Antibody mutations at the interface with a bacterial protein

The target was a bacterial dinitrogenase iron-molybdenum cofactor biosynthesis domain-containing protein.

Target sequence: MKVAIPIFGPRVSPRFDYAPGLLLFKLEDGKVVESEKFSLQAWDRLQRMQKLHDLGVQTLICGGIDGHSARILSDSGIRVIAWVAGEAEEAMRCFLRGKLRPGVELCPRCRRGQRRGRRFPWE

Starting antibody Fv, with each chain numbered sequentially: VH: QVQLKESGPGLVAPSQSLSITCTVSGLSLTDYDNNWVRQPPGKGLEWLGMIVLELVKQYNSTLKSRLSISKDNSKSQIFLKMNSLQTIDDARYYCVRSLEEFGPFDYWGQGTLVTVSA VL: QAVVTQESALTTSPGETVTLTCRSSTGAITKKHLPNWVQEKPDHLFTGLIGATSKRLPGVPARFSGSLIGDKAALTITGAQTEDEAIYFCALNYDSNWVFGGGTKLTVL

The predicted pose of the binder on its target:
């Protein structure tokens, strides 16, 4: 199974269509066996969706996504788990535990013990 | 001032493993991709792989079975492990920082020379 | 696997404009290959110059510029200086893997 996460630095990108990067995880027996990072900097919306198809992505974990893009991806057989906020690696861990849901805020620890005020404007 | 310094064994016996440590100062590891690149004597550069965060590790596809990259953010250290060294692996090994916006090869360490002696 | 090809050597003079090129064995280079340019000076002193085709890295002199010209990536030095004598590598991204060119030795006479 292949799972993709559009990212902005270490976090799930707030916007699917403007994410500068993409993480790809290959799963076997519920474990990550391979991972890759791709740049999306030179990619428009349609090219991003084609890239997901070409990579064989089966599940997309993302932040904000417009209804048209979500519909196109779902119609092509990609499961979309949207409106996820937090660190991308924590989103992936939550997914592996079968507990990742749309609209979840994943990183309570980002508010309590981790450094803040980095390259993300919301901080 | 950002500084990257590689520390390695110098000499390695054939078929043994290589371990190199990159120590980074003046820069947080959590914000940037960390790459390894090597240059065999008198030859060009070869990208070995990178680590993004803790889970995402990406390797040159031709070397993937022999490589492992890891990091320890609390010590500001990035590690390269390579197994089954042969004389073709003679090279200067570099730790290289990347910024997402500019690409992966912004700041380079001085490199550490590794020789596989018979 | 993809091969990245550069001129082996070029010669220029102080004040001249020189263009170094980078070619992919897979076809035309686009912005998606994320062309990078790196300078090597003696003794193994590597410095990043250009990322993402044309984005000059911090501290890099304005005489260095990156572009796409036809099917190739290009590094242009406008008004070359004697200190620009170095080896210049391009790097291209192929589906998350990076491949370096063989490097161009630039001599500034």
């Amino acid at each position: 199974m292949k799972v993709a996460i559009p990212i902005f630095g270490p976090r799930v990108s707030p916007r699917f269509d403007y994410a500068p990067g993409l993480l790809l995880f290959k799963l076997e027996d519920g474990k990550v066996v391979e991972s890759e990072k791709f740049s999306l900097q030179a990619w428009d919306r349609l090219q991003r969706m084609q890239k997901l198809h070409d990579l064989g992505v089966q599940t997309l974990i993302c932040g904000g996504i417009d209804g048209h893009s979500a519909r196109i991806l779902s119609d092509s057989g990609i499961r979309v788990i949207a409106w996820v906020a937090g660190e991308a690696e924590e989103a992936m861990r939550c997914f592996l535990r079968g507990k990742l849901r749309p609209g979840v805020e994943l990183c309570p620890r980002c508010r309590r013990g981790q450094r803040r005020g980095r390259r993300f404007p919301w901080e | 001032q950002v500084q990257l310094k590689e520390s390695g064994p110098g000499l390695v016996a054939p078929s043994q493993s290589l371990s190199i440590t990159c120590t980074v100062s003046g820069l947080s590891l959590t914000d940037y991709d960390n790459n390894w690149v090597r240059q065999p004597p008198g030859k060009g550069l070869e990208w070995l792989g990178m680590i993004v965060l803790e889970l995402v590790k990406q390797y040159n596809s031709t070397l993937k079975s022999r490589l492992s990259i890891s990091k320890d953010n609390s010590k500001s250290q990035i590690f390269l492990k390579m197994n089954s060294l042969q004389t073709i692996d003679d090279a200067r090994y570099y730790c290289v920082r990347s910024l997402e916006e500019f690409g992966p090869f912004d700041y380079w360490g001085q490199g550490t020379l590794v020789t596989v002696s018979a | 696997q993809a091969v990245v090809t550069q001129e082996s050597a070029l010669t220029t003079s102080p004040g001249e404009t020189v263009t170094l090129t980078c070619r992919s064995s897979t076809g035309a280079i686009t912005k998606k290959h994320l062309p990078n340019w790196v300078q090597e000076k003696p003794d193994h002193l590597f410095t990043g110059l250009i990322g993402a085709t044309s984005k000059r890295l911090p501290g890099v002199p304005a005489r260095f510029s990156g572009s796409l010209i036809g099917d190739k990536a290009a590094l242009t030095i406008t008004g070359a200086q004697t200190e620009d004598e170095a080896i210049y590598f391009c790097a291209l991204n192929y589906d998350s893997n990076w491949v370096f060119g063989g490097g161009t030795k630039l001599t500034v006479l």

Every structure and every effect on binding described here was predicted by computation, and none was measured.

The first round put arginine in place of heavy-chain Glu54, in CDR-H2, and was predicted to destabilize the complex. The glutamate had made a backbone hydrogen bond to target Glu89 while holding its negative charge close to that residue. Arginine kept the bond and removed the like-charge pairing, but formed no salt bridge. These contacts did not explain the decline, and the starting antibody remained the working design.

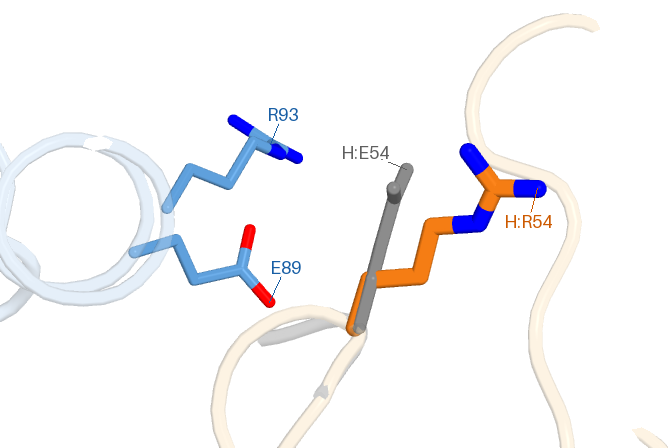
Arginine in place of heavy-chain Glu54 beside target Glu89 and Arg93, with the old side chain gray, the new one orange and target residues blue. In every panel, a dashed line is a polar contact in that particular model; the text follows the consensus of the predictions, so the two can differ.

Isoleucine in place of heavy-chain Leu53, also in CDR-H2, scored about level with the working design in the second round. Both isomers rested against target Pro10 and Glu89. Other heavy-chain residues gained contacts with target Phe8, Pro20 and Phe25, while heavy-chain Glu54 and Leu55 lost their backbone hydrogen bonds to target Glu89. Gains and losses may have cancelled, and leucine was retained.

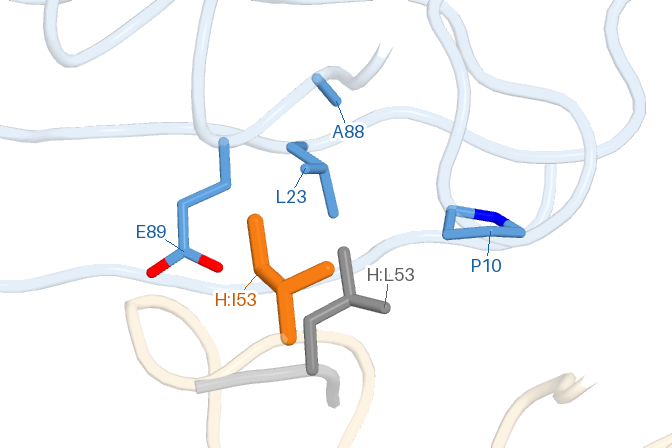
Isoleucine in place of heavy-chain Leu53, with target Pro10, Leu23, Ala88 and Glu89.

In the third round, asparagine in place of heavy-chain Gln58, in CDR-H2, was predicted to stabilize the complex. Like glutamine, it lay against target Glu36 and hydrogen-bonded to the backbone of target Lys37. The added contact arose elsewhere, where light-chain Ser96 settled against target Glu36. An amide shorter by one methylene may have let the surfaces fit more closely. Asn58 entered the working design.

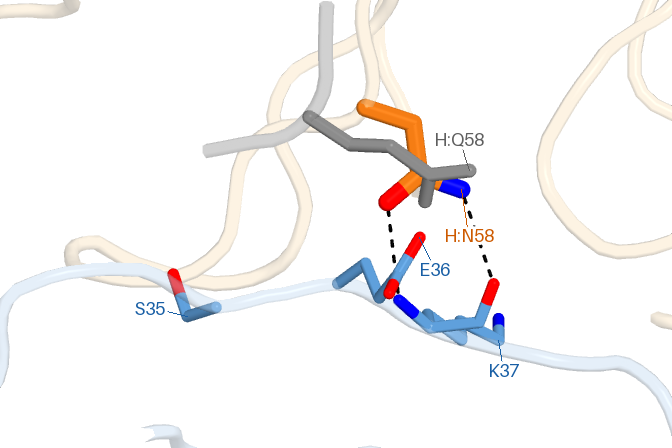
Asparagine in place of heavy-chain Gln58, with target Ser35, Glu36 and Lys37.

The fourth round placed asparagine at another site, in place of heavy-chain Tyr32 in CDR-H1, and left predicted stability essentially unchanged. Neither residue made lasting contact with the target, which probably explained why trading a ring for a small amide mattered so little. The mutation was not kept.

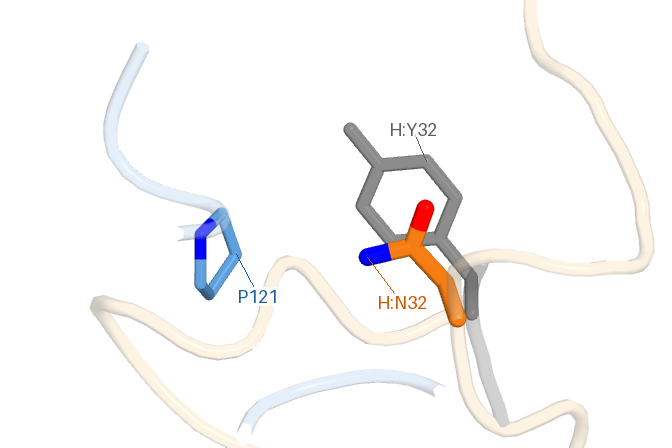
Asparagine in place of heavy-chain Tyr32, with target Pro121.

Asparagine in place of light-chain Ser96, in CDR-L3, scored below the working design in the fifth round. It preserved the hydrogen bond to target Glu36 and the contact with target Phe38, but no longer nestled against Glu36. Light-chain Asp95 also lost contact with Phe38, and the salt bridge from heavy-chain framework residue Lys64 to target Glu34 disappeared. The site appeared to suit the smaller serine, which stayed.

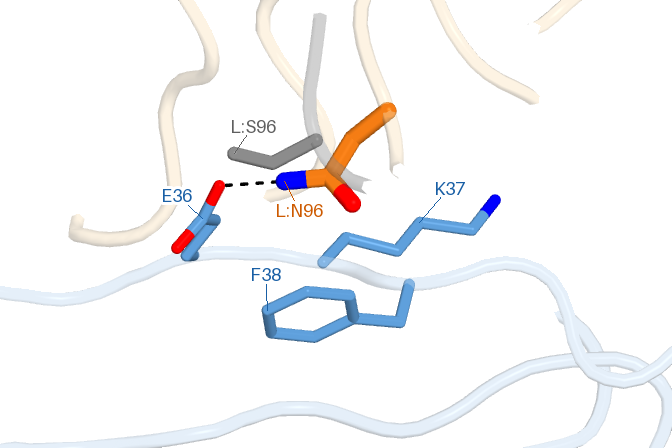
Asparagine in place of light-chain Ser96, with target Glu36, Lys37 and Phe38.

The sixth round combined tyrosine in place of heavy-chain Val52, in CDR-H2, with phenylalanine in place of heavy-chain Glu100, in CDR-H3, and was predicted to stabilize the complex. Tyrosine kept valine's contact with target Lys37 and added a hydrogen bond to the backbone of target Gly9, as a long ring tipped with a hydroxyl can. Position 100 had no consistent target contact before or after, and heavy-chain Glu54 no longer held its charge near target Glu89. The new bond was a plausible source of the gain, but neither mutation was tested alone. Both were carried forward.

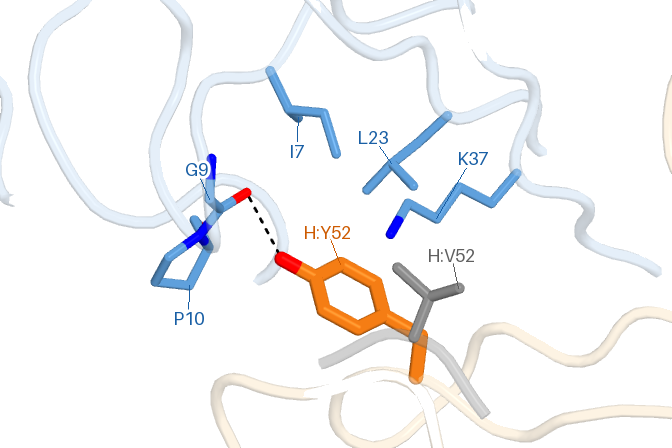
Tyrosine in place of heavy-chain Val52, with target Ile7, Gly9, Pro10, Leu23 and Lys37.

In the seventh round, lysine in place of heavy-chain Asp31, in CDR-H1, and arginine in place of light-chain Lys32, in CDR-L1, together scored on a par with the working design. Aspartate had rested on target Pro10, which lysine only grazed. Arginine maintained the contacts with target Ala42 and Trp43 and extended to Gln47, while heavy-chain Tyr52 picked up target Ile7. The mutations may have offset each other or each done little, and neither was adopted.

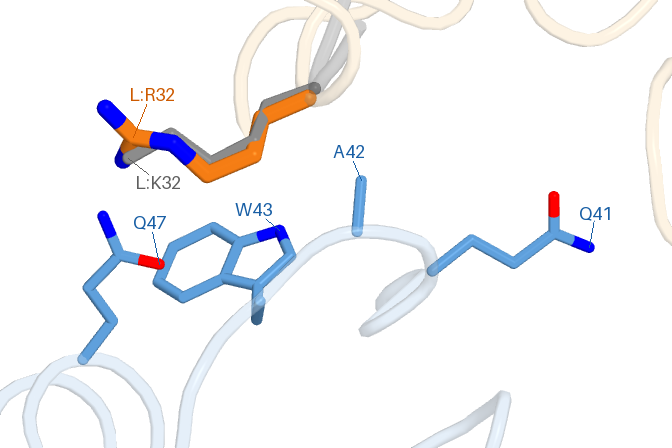
Arginine in place of light-chain Lys32, with target Gln41, Ala42, Trp43 and Gln47.

Glutamine in place of heavy-chain Asn58, with aspartate in place of light-chain Lys32, scored far below the working design in the eighth round. Glutamine lay against target Glu36 but lacked asparagine's hydrogen bond to the Lys37 backbone. Aspartate touched and hydrogen-bonded to target Trp43 but gave up Ala42. The antibody shifted on the target, parting light-chain Asp95 and Ser96 from target Phe38 and heavy-chain Val56 from target Lys37. Heavy-chain Glu54 gained a salt bridge to target Arg93 but again approached the like charge of Glu89. The scattered losses seemed to outweigh the new bonds, and the pair was discarded.

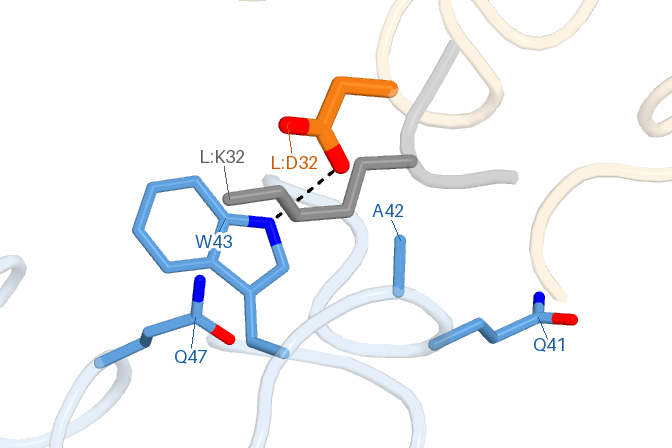
Aspartate in place of light-chain Lys32, with target Gln41, Ala42, Trp43 and Gln47.

The ninth round introduced tryptophan in place of heavy-chain Asp31 and arginine in place of heavy-chain Lys57, in CDR-H2, and scored above the working design. Where aspartate had met only target Pro10, the broad indole spread across Phe8, Gly9, Pro10 and Pro121, a largely nonpolar patch. Heavy-chain Thr30, Leu99 and Phe100 also gained contacts with target Pro10, Trp122 and Phe8, respectively. Position 57 merely brushed the target with either side chain. The contacts thus pointed to tryptophan, although no variant isolated its effect. Both mutations joined the working design.

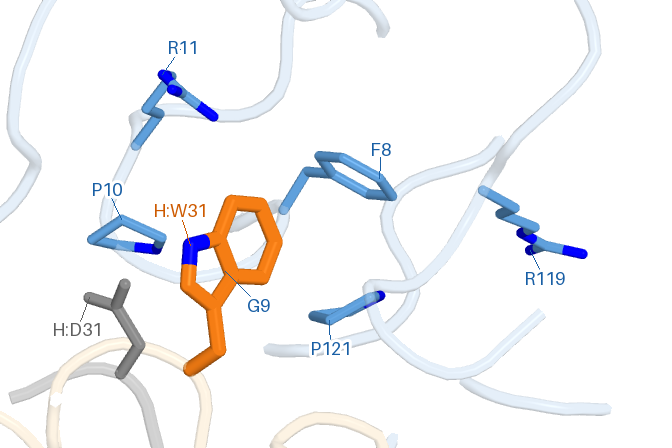
Tryptophan in place of heavy-chain Asp31, with target Phe8, Gly9, Pro10, Arg11, Arg119 and Pro121.

In the tenth round, serine in place of light-chain Lys32 and isoleucine in place of light-chain Leu34, both in CDR-L1, were predicted to destabilize the complex. Lysine had lain along target Ala42 and Trp43 and hydrogen-bonded to Gln47, while leucine had leaned on target Gln41. Their replacements made only glancing contact. Serine probably lacked the reach, and isoleucine, branched nearer the backbone, may have had a less suitable shape. Neither was retained.

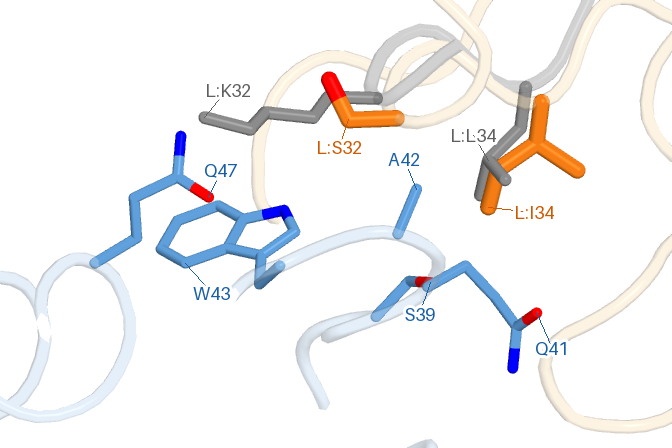
Serine in place of light-chain Lys32 and isoleucine in place of light-chain Leu34, with target Ser39, Gln41, Ala42, Trp43 and Gln47.

Aspartate in place of heavy-chain Trp31 and glutamine in place of heavy-chain Asn58, both returns to starting residues, scored below the working design in the eleventh round. The indole's broad footprint shrank to a faint touch on target Pro10, and heavy-chain Thr30 and Leu99 lost the contacts gained in the ninth round. Glutamine again met target Glu36 without bonding to the Lys37 backbone. The result was consistent with roles for both Trp31 and Asn58, without separating them, and both stayed.

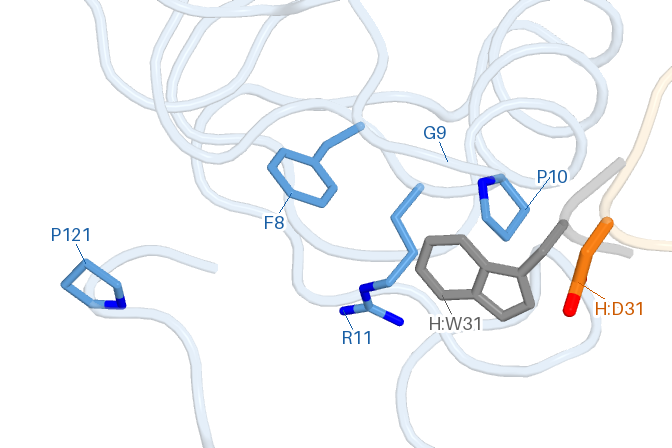
Aspartate in place of heavy-chain Trp31, with target Phe8, Gly9, Pro10, Arg11 and Pro121.

The twelfth round paired isoleucine in place of heavy-chain Tyr52 with phenylalanine in place of heavy-chain Leu53, and was predicted to destabilize the complex. Isoleucine still touched target Lys37, but the hydrogen bond to the Gly9 backbone was gone. Phenylalanine added target Ile7, Gly9 and Leu23 to leucine's contacts, while heavy-chain Met50, heavy-chain Leu99 and light-chain Lys32 each lost some packing. Wider nonpolar coverage at position 53 apparently did not repay these losses, and the working design was unchanged.

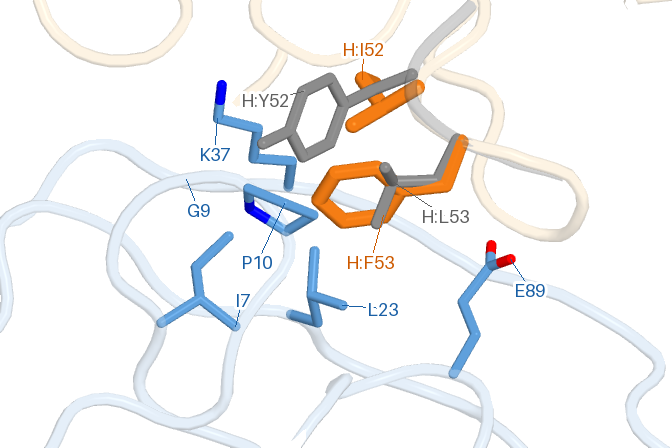
Isoleucine in place of heavy-chain Tyr52 and phenylalanine in place of heavy-chain Leu53, with target Ile7, Gly9, Pro10, Leu23, Lys37 and Glu89.

In the thirteenth round, asparagine in place of heavy-chain Tyr52, with histidine in place of light-chain Lys32, scored far below the working design. The variant could not be placed reliably on the target, so its contacts were unknown. Tyrosine had engaged target Gly9 and Lys37, and lysine had engaged target Ala42, Trp43 and Gln47. Shortening both may have loosened the hold of both chains at once. The pair was set aside.

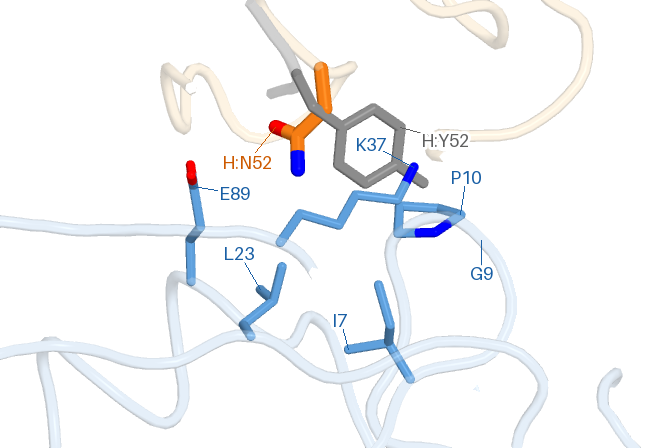
Asparagine in place of heavy-chain Tyr52, overlaid on the working design's pose, with target Ile7, Gly9, Pro10, Leu23, Lys37 and Glu89.

Lysine in place of light-chain Leu34 was predicted to destabilize the complex greatly in the fourteenth round. It left leucine's partner, target Gln41, to touch and hydrogen-bond to Ser39. Heavy-chain Leu99 lost contact with target Trp122, and heavy-chain Phe100 lost its backbone hydrogen bond to target Lys37. A charge with no salt-bridge partner on the target may have been costly to bury and may have disturbed CDR-H3. Leucine was kept.

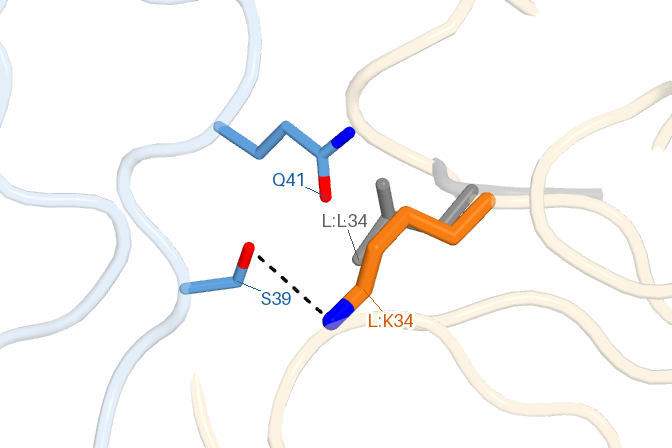
Lysine in place of light-chain Leu34, with target Ser39 and Gln41.

The best design overall came from the ninth round and carried heavy-chain Trp31, Tyr52, Arg57, Asn58 and Phe100 with the original light chain. It scored far above the starting antibody, and its interface was predicted with confidence.

Final sequences: VH: QVQLKESGPGLVAPSQSLSITCTVSGLSLTWYDNNWVRQPPGKGLEWLGMIYLELVRNYNSTLKSRLSISKDNSKSQIFLKMNSLQTIDDARYYCVRSLFEFGPFDYWGQGTLVTVSA VL: QAVVTQESALTTSPGETVTLTCRSSTGAITKKHLPNWVQEKPDHLFTGLIGATSKRLPGVPARFSGSLIGDKAALTITGAQTEDEAIYFCALNYDSNWVFGGGTKLTVL

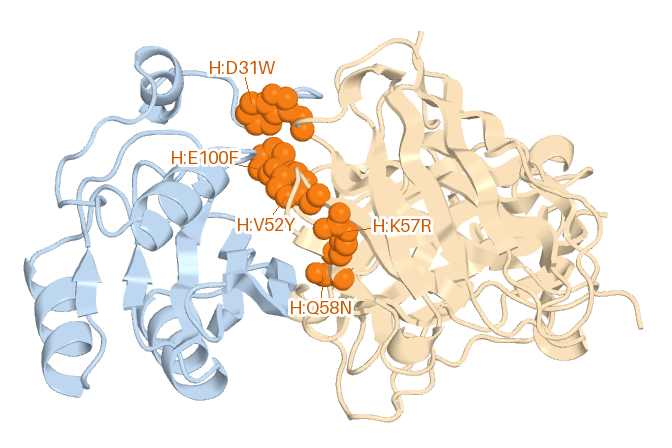
The whole final complex, with the target pale blue, the antibody pale orange and the side chains that differ from the start as orange spheres.

Taken together, the predictions favored heavy-chain aromatics against the target loop from Phe8 to Pro10. These were a broad tryptophan at position 31, a hydrogen-bonding tyrosine at 52 and a phenylalanine at 100, which in the final complex lay on target Phe8, Gly9 and Pro20. Each arrived with a second mutation, so their individual worth remained an inference. Around target Lys37, the predictions preferred the short amide of asparagine at heavy-chain position 58, the only gain traced to a single mutation. Heavy-chain Asp33 and light-chain Asp95, never varied, supplied salt bridges to target Lys37 and Lys51, respectively.

In the light chain, the predictions favored a long, positively charged side chain at position 32 beside target Trp43, leucine at 34 against target Gln41, and a small serine at 96 beside target Glu36. They argued against lysine at light-chain 34, asparagine at light-chain 96 and arginine at heavy-chain 54, and against every pair of mutations that shortened heavy-chain Tyr52 or light-chain Lys32.